# Mutations of a nanobody directed at HypC

An arginine on a helix, flanked by glutamates and a lysine on one side and by nonpolar residues on the other, marked the binding site on the hydrogenase isoenzymes formation protein HypC from Pseudomonadota. All structures and binding effects described here were predicted by computation rather than measured.

Target sequence: MCLAIPAKVVAIDELGENATVMLGEVKKEVSLALVDDVSVDDFVLIHVGYALNKVSEEEAEKTLRLFAQAGVTP

Starting nanobody sequence: EVKLVESGGGLVQPGGSLRLSCAASGFTGSPNIMGWYRQTPGKQRDLVADIFKSGNTEYGDSVKGRFTISRDNTKNTVYLQMNSLKPEDTAVYYCAAYDFTTGWKLYWGQGTQVTVSS

This is the structural model for those sequences.
């Protein structure tokens, strides 16, 4: 199953190389090497430790609705 | 403990109106999405309407223009104004709430019966 998971950025390191994102209540560090112009409070799609692209909050919520309907948990 | 309590269902004649309410308790903030689904015996639950924290809404095709969803985030309450009711609107109406801060959760109420009949 190939999943890209939306997550909210809560912190970015001093060099802009890594971000901390929220997956539910869990914080996770991801690399920003594949994406530009990420700021705190942005939503990004993550896969295998990388942020792939930015998404809107509404699009993130629509995706998470599908996960909730399917019983998927972070 | 999260709890969703529906009210406002009942028996109404075709062309009539009802207003459903759903009070949500046990959330630490406002649910990300609240909404209404309906189910007739032997069928799956169908989307009637959703409303996001932002106020954006979605409606099922069969209810557009007749039903209006709204929410009061300070009370965590969602409302469904149902106008121009038809016999095919007869169903059990379920309140739903989605909370993504605690593990991508979907919560359901117990349902309220709406019957549209002469």

Residues were numbered sequentially along each chain, without an antibody numbering scheme. In the starting model that arginine, target R65, formed salt bridges with binder D50 and E58 and lay against binder I33, Y98 and F100. The nanobody's CDR2 loop faced target E58, E61 and K62, while CDR3 covered a largely nonpolar patch around target L64, F67 and P74. Both chains had a glutamate at position 58.

(1) Following T101G and W104I in CDR3, the nanobody was predicted to bind more weakly than the starting design. Binder T101 had grazed target G24 and E25, and W104 had spread over target I5, L64, F67, A68, V72, T73 and P74. The candidate could not be placed reliably on the target. Glycine may have loosened the loop, but its effect could not be separated from that of the isoleucine.

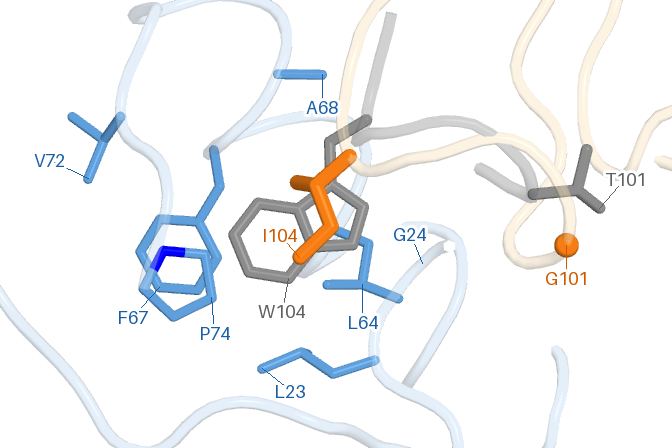
Binder mutations W104I and T101G, with old side chains in gray, new in orange, and target residues including G24, L64, F67 and P74 in blue. These views use one predicted model apiece and draw its polar contacts as dashes; only those that persist from model to model count as bonds in the text.

(2) The predicted effect of T57A and W104I, relative to the starting design, was to improve binding. Binder position 57, in CDR2, made no lasting contact with either side chain. I104 kept target L64, F67, A68 and P74 but fell short of I5, V72 and T73, while binder N56 gained packing against target E58. These contacts did not readily explain the improvement. Both mutations were carried forward.

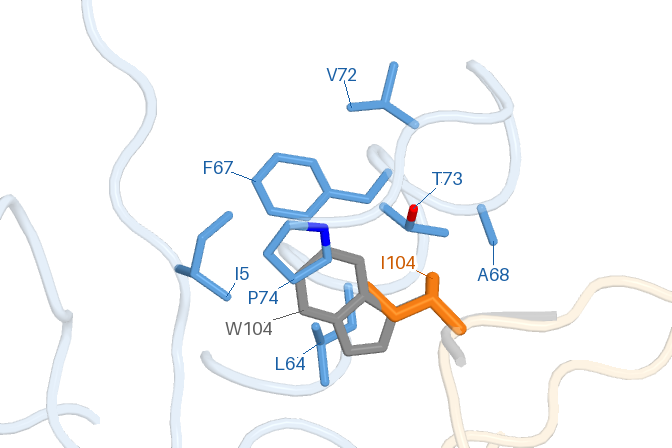
Binder mutation W104I beside target I5, L64, F67, A68 and P74.

(3) The candidate with E58D in CDR2 and F100Y in CDR3 was expected to bind far more weakly than the best design so far, candidate 2. Binder E58 had formed salt bridges with target K62 and R65, and F100 had rested on target E61, L64 and R65. No dependable complex emerged. The shorter aspartate may have failed to reach its partners, or the tyrosine hydroxyl may have been hard to bury.

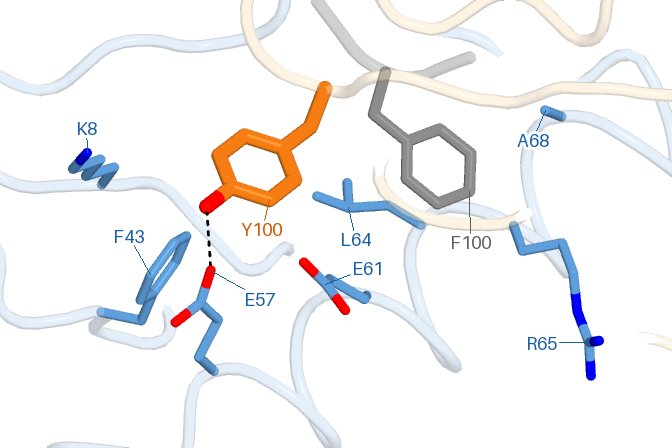
Binder mutation F100Y with target residues including E61, L64 and R65.

(4) T102V and L106F, both in CDR3, probably impaired binding severely, according to the prediction. Binder T102 had brushed target G24 and E25, and L106 had lain against target A68 and Q69. The new binding geometry was uncertain. Loss of a hydroxyl near the glutamate and crowding of the helix by a rigid ring were both possible causes.

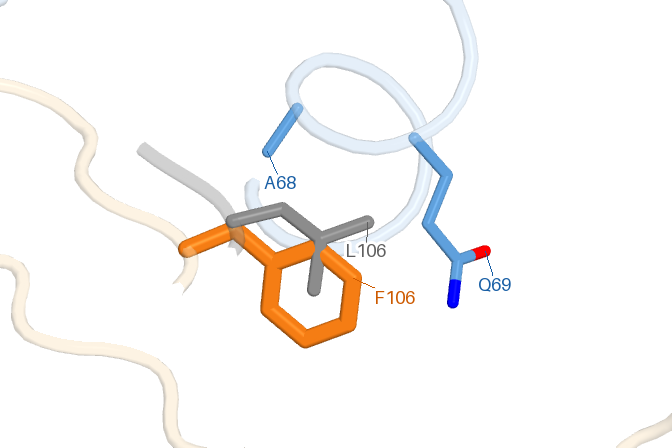
Binder mutation L106F beside target A68 and Q69.

(5) In summary, F52L with E58D in CDR2 was a predicted setback. Binder F52 had covered target E58, E61 and K62, whereas leucine met E61 and R65. At binder position 58, a hydrogen bond to target Q69 replaced the salt bridges. The nanobody shifted, gaining contacts with target E57, L64 and Q69 but losing, among others, the hydrogen bonds from binder Y37 to target Q69 and from binder N56 to target E58. The ring and the longer acid together appeared to hold CDR2 in register.

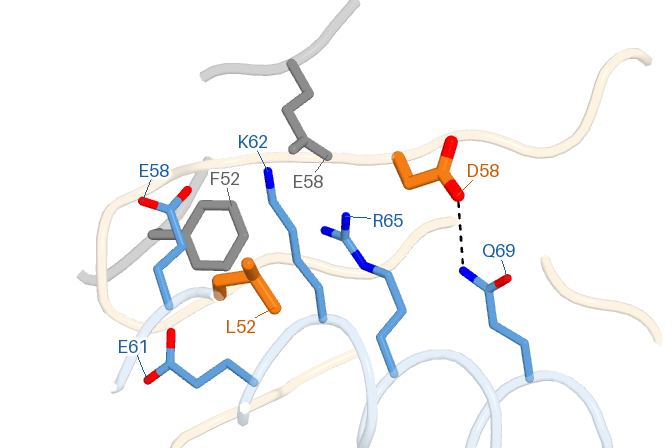
Binder mutations F52L and E58D with target E58, E61, K62, R65 and Q69.

(6) The candidate combining F52H and I104W was computed to bind much less avidly than the best design so far. Its placement was unresolved, so the fate of the contacts at both positions was unknown. Tryptophan had fitted the nonpolar patch in the starting design, which cast suspicion on histidine, a smaller, more polar cover for the carbon stems of target E58, E61 and K62.

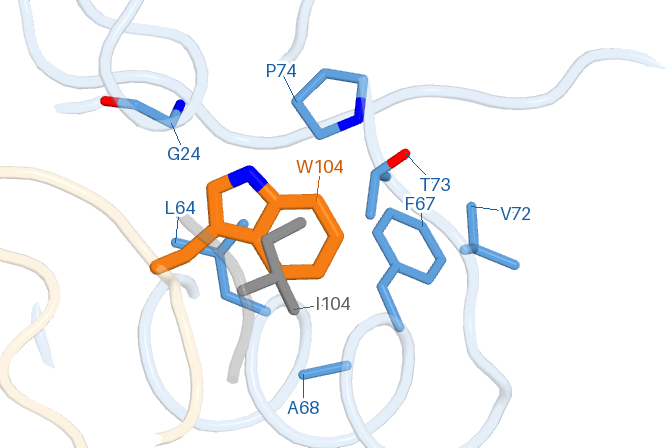
Binder mutation I104W with target residues including L64, F67, V72 and P74.

(7) Following Y98H and I104F in CDR3, predicted binding was far weaker. Binder Y98 had lain along target R65, A68 and Q69 and hydrogen-bonded to Q69, while I104 had occupied the nonpolar patch. No trustworthy arrangement was found. Histidine may have been too short to do the work of tyrosine, although a poor fit of phenylalanine could not be excluded.

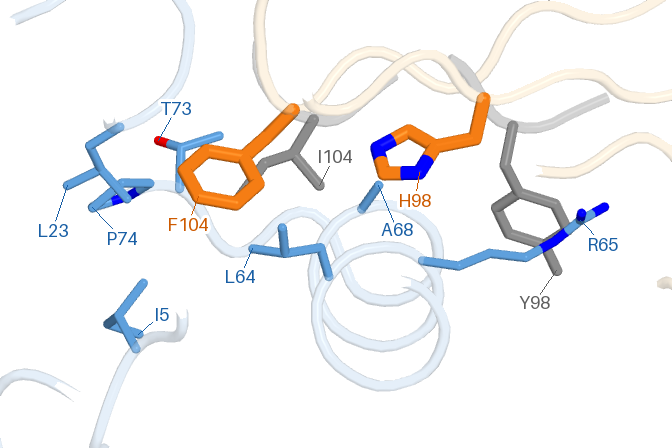
Binder mutations I104F and Y98H with target residues including L64, R65, A68 and P74.

(8) What K53R in CDR2 and K105N in CDR3 did to modelled binding was essentially nothing. Binder K53 had only skimmed target E61, whereas arginine formed a salt bridge with target E57. Binder position 105 stayed in marginal contact with target A68. Exposed salt bridges often barely repay the cost of displacing water and ordering a long side chain, which may have applied here. Candidate 2 was retained.

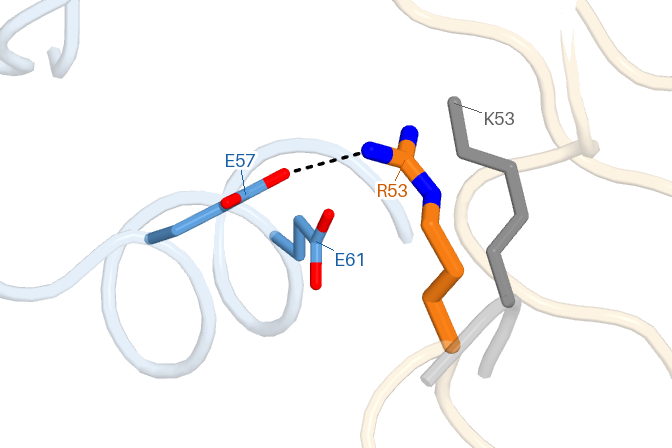
Binder mutation K53R beside target E57 and E61.

(9) The candidate with K53S and I104W was expected to bind more tightly than the best design so far. Where lysine had hardly met target E61, binder S53 hydrogen-bonded to it, including through the backbone. W104 regained target I5, V72 and T73. Binder S54 also gained a hydrogen bond to target E58, F52 exchanged target E61 for R65, and L106 lost target A68. Closer polar pairing and wider nonpolar burial could both have helped, and both mutations were carried forward.

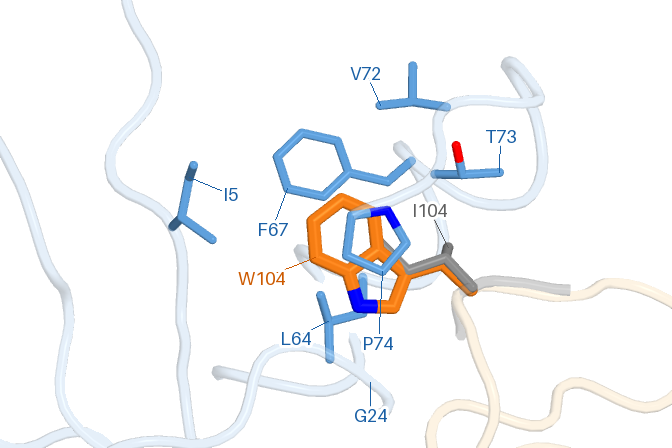
Binder mutation I104W with target residues including I5, L64, F67, V72 and T73.

(10) N32I in CDR1 and F100W in CDR3 were predicted to impair binding greatly, relative to candidate 9. Binder N32 had rested against target E61, and F100 against E61, L64 and R65. The model gave no reliable new contacts. Isoleucine may have been a poor neighbour for a carboxylate, or tryptophan too bulky for the space that phenylalanine had filled.

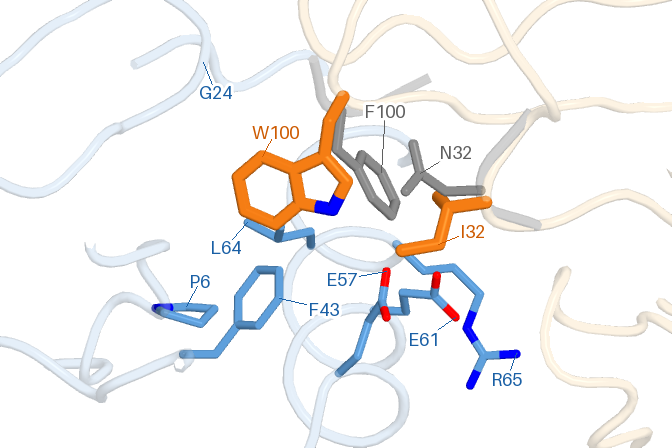
Binder mutations F100W and N32I, laid onto the earlier design's pose, with target residues including E61, L64 and R65.

(11) Taken together, N56S and K105N were a predicted improvement. In CDR2, binder S56 kept the hydrogen bond to target E58 without the packing that asparagine had supplied. N105, like the lysine, scarcely reached target A68, and binder F100 lost contact with target R65. The contacts offered no clear reason for the gain, and neither mutation was tested alone. Both were carried forward.

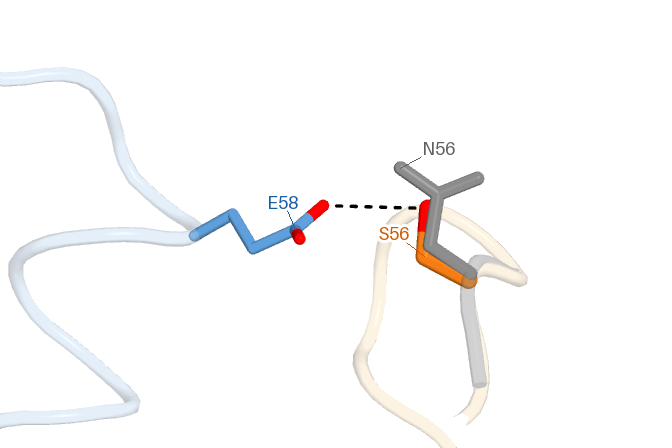
Binder mutation N56S beside target E58.

(12) In the model, the candidate with S54G and W104I bound far less avidly than the best design so far, candidate 11. Glycine removed the hydrogen bond from binder S54 to target E58. W104 had by then spanned target I5, L23, L64, F67, V72, T73 and P74, whereas isoleucine reached only L64, F67, A68 and P74. Binder L106 regained target A68. Since W104I had accompanied a gain in candidate 2, the lost serine or the altered background probably mattered.

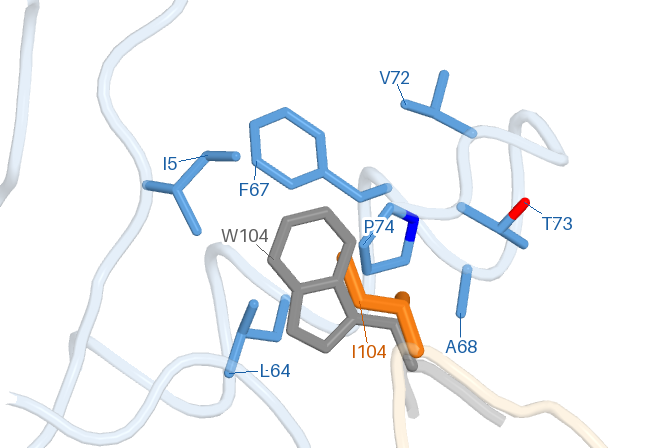
Binder mutation W104I with target residues including I5, L64, F67 and P74.

(13) Following F52Y and S54H in CDR2, the nanobody was predicted to bind much more weakly. Binder F52 had contacted target E58, K62 and R65, whereas tyrosine lay against E61 and K62. H54 lost the serine's hydrogen bond and found no stable replacement, and binder N32 parted from target E61. This part of the loop seemed to have little room for larger side chains.

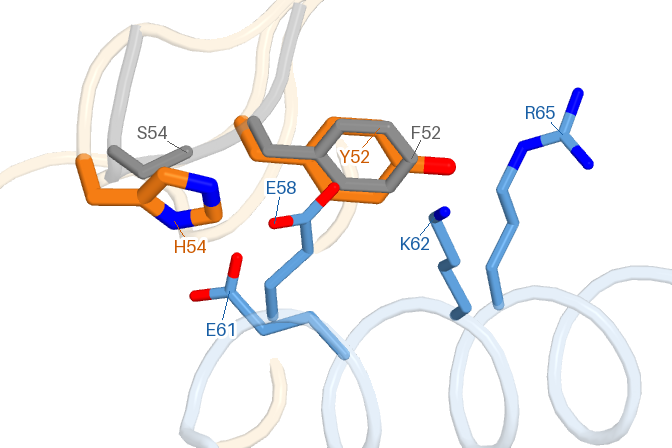
Binder mutations F52Y and S54H with target E58, E61, K62 and R65.

(14) The computed effect of S54N and W104I was to reduce binding sharply. Binder N54 preserved a hydrogen bond to target E58, while I104 again gave up target I5, L23, V72 and T73, and binder L106 regained target A68. A hydrogen bond at position 54 was therefore not sufficient. This background may have depended on the reach of tryptophan, the compactness of serine, or both.

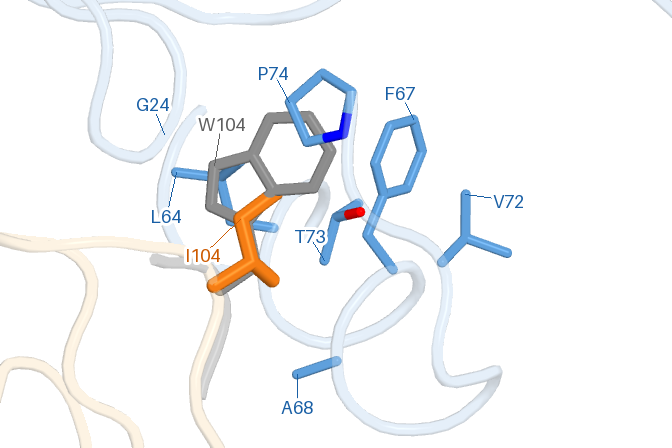
Binder mutation W104I with target residues including L64, F67, A68 and P74.

(15) The candidate with N32K and F52W was expected to bind far more weakly than the best design so far. Binder N32 had touched target E61, and F52 had lain over target E58, K62 and R65. No credible bound orientation was obtained. Although lysine might have complemented the nearby glutamates, its length or the bulk of tryptophan may have kept the loops from seating on the helix.

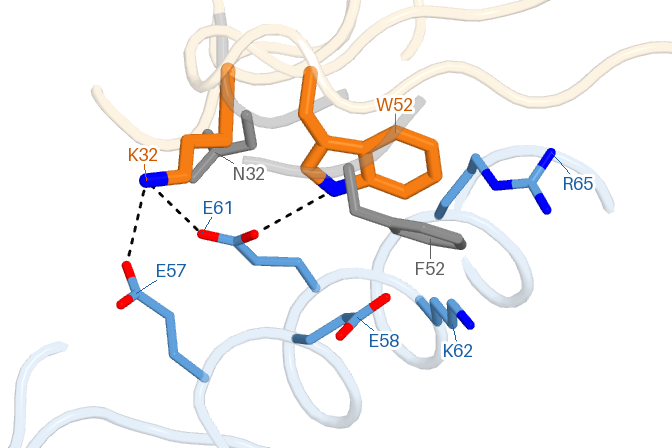
Binder mutations F52W and N32K with target E57, E58, E61, K62 and R65.

(16) W104L and L106I probably weakened binding greatly, as judged from the model. Binder L104 contacted only target L64, F67 and A68, leaving I5, L23 and V72 through P74. I106 kept target Q69 and added A68. Reduced coverage of the nonpolar patch was a plausible cause in this background, though branching near the backbone at position 106 may also have contributed.

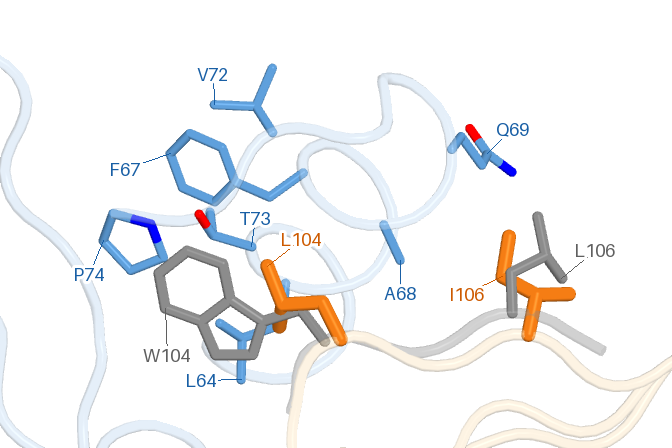
Binder mutations W104L and L106I with target residues including L64, F67, A68 and Q69.

Candidate 11 was the best design overall. It differed from the start by K53S, N56S, T57A and K105N, with position 104 returned to tryptophan. It was predicted to bind far better than the starting design, and its interface was modelled with confidence.

Final nanobody sequence: EVKLVESGGGLVQPGGSLRLSCAASGFTGSPNIMGWYRQTPGKQRDLVADIFSSGSAEYGDSVKGRFTISRDNTKNTVYLQMNSLKPEDTAVYYCAAYDFTTGWNLYWGQGTQVTVSS

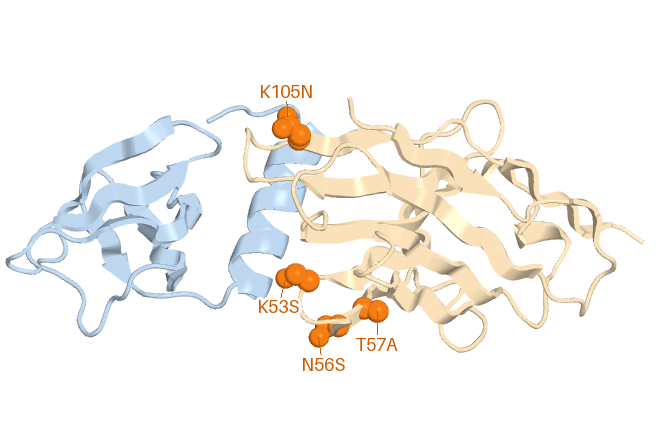
The whole final complex, with HypC in pale blue, the nanobody in pale orange, and side chains that differ from the start as orange spheres.

The predictions favored a binder that met the charged helix with matched polar groups: acids at binder 50 and 58 for target R65, with the full length of glutamate at 58 also reaching K62, and small hydrogen-bonding serines at 53, 54 and 56 for target E61 and E58. They favored phenylalanine at binder 52 and 100 along the helix, tyrosines at 37 and 98 to hydrogen-bond to target Q69, and leucine at 106 beside it. On the nonpolar patch, the preferred design carried a broad tryptophan at binder 104, although isoleucine had served in an earlier background.

The changes to avoid were replacing binder F52, even with another aromatic residue, shortening binder E58, enlarging F100, and substituting N32, S54, Y98 or L106. Because mutations came in pairs, these preferences were inferences, best supported at position 52, where every replacement tried accompanied weaker predicted binding.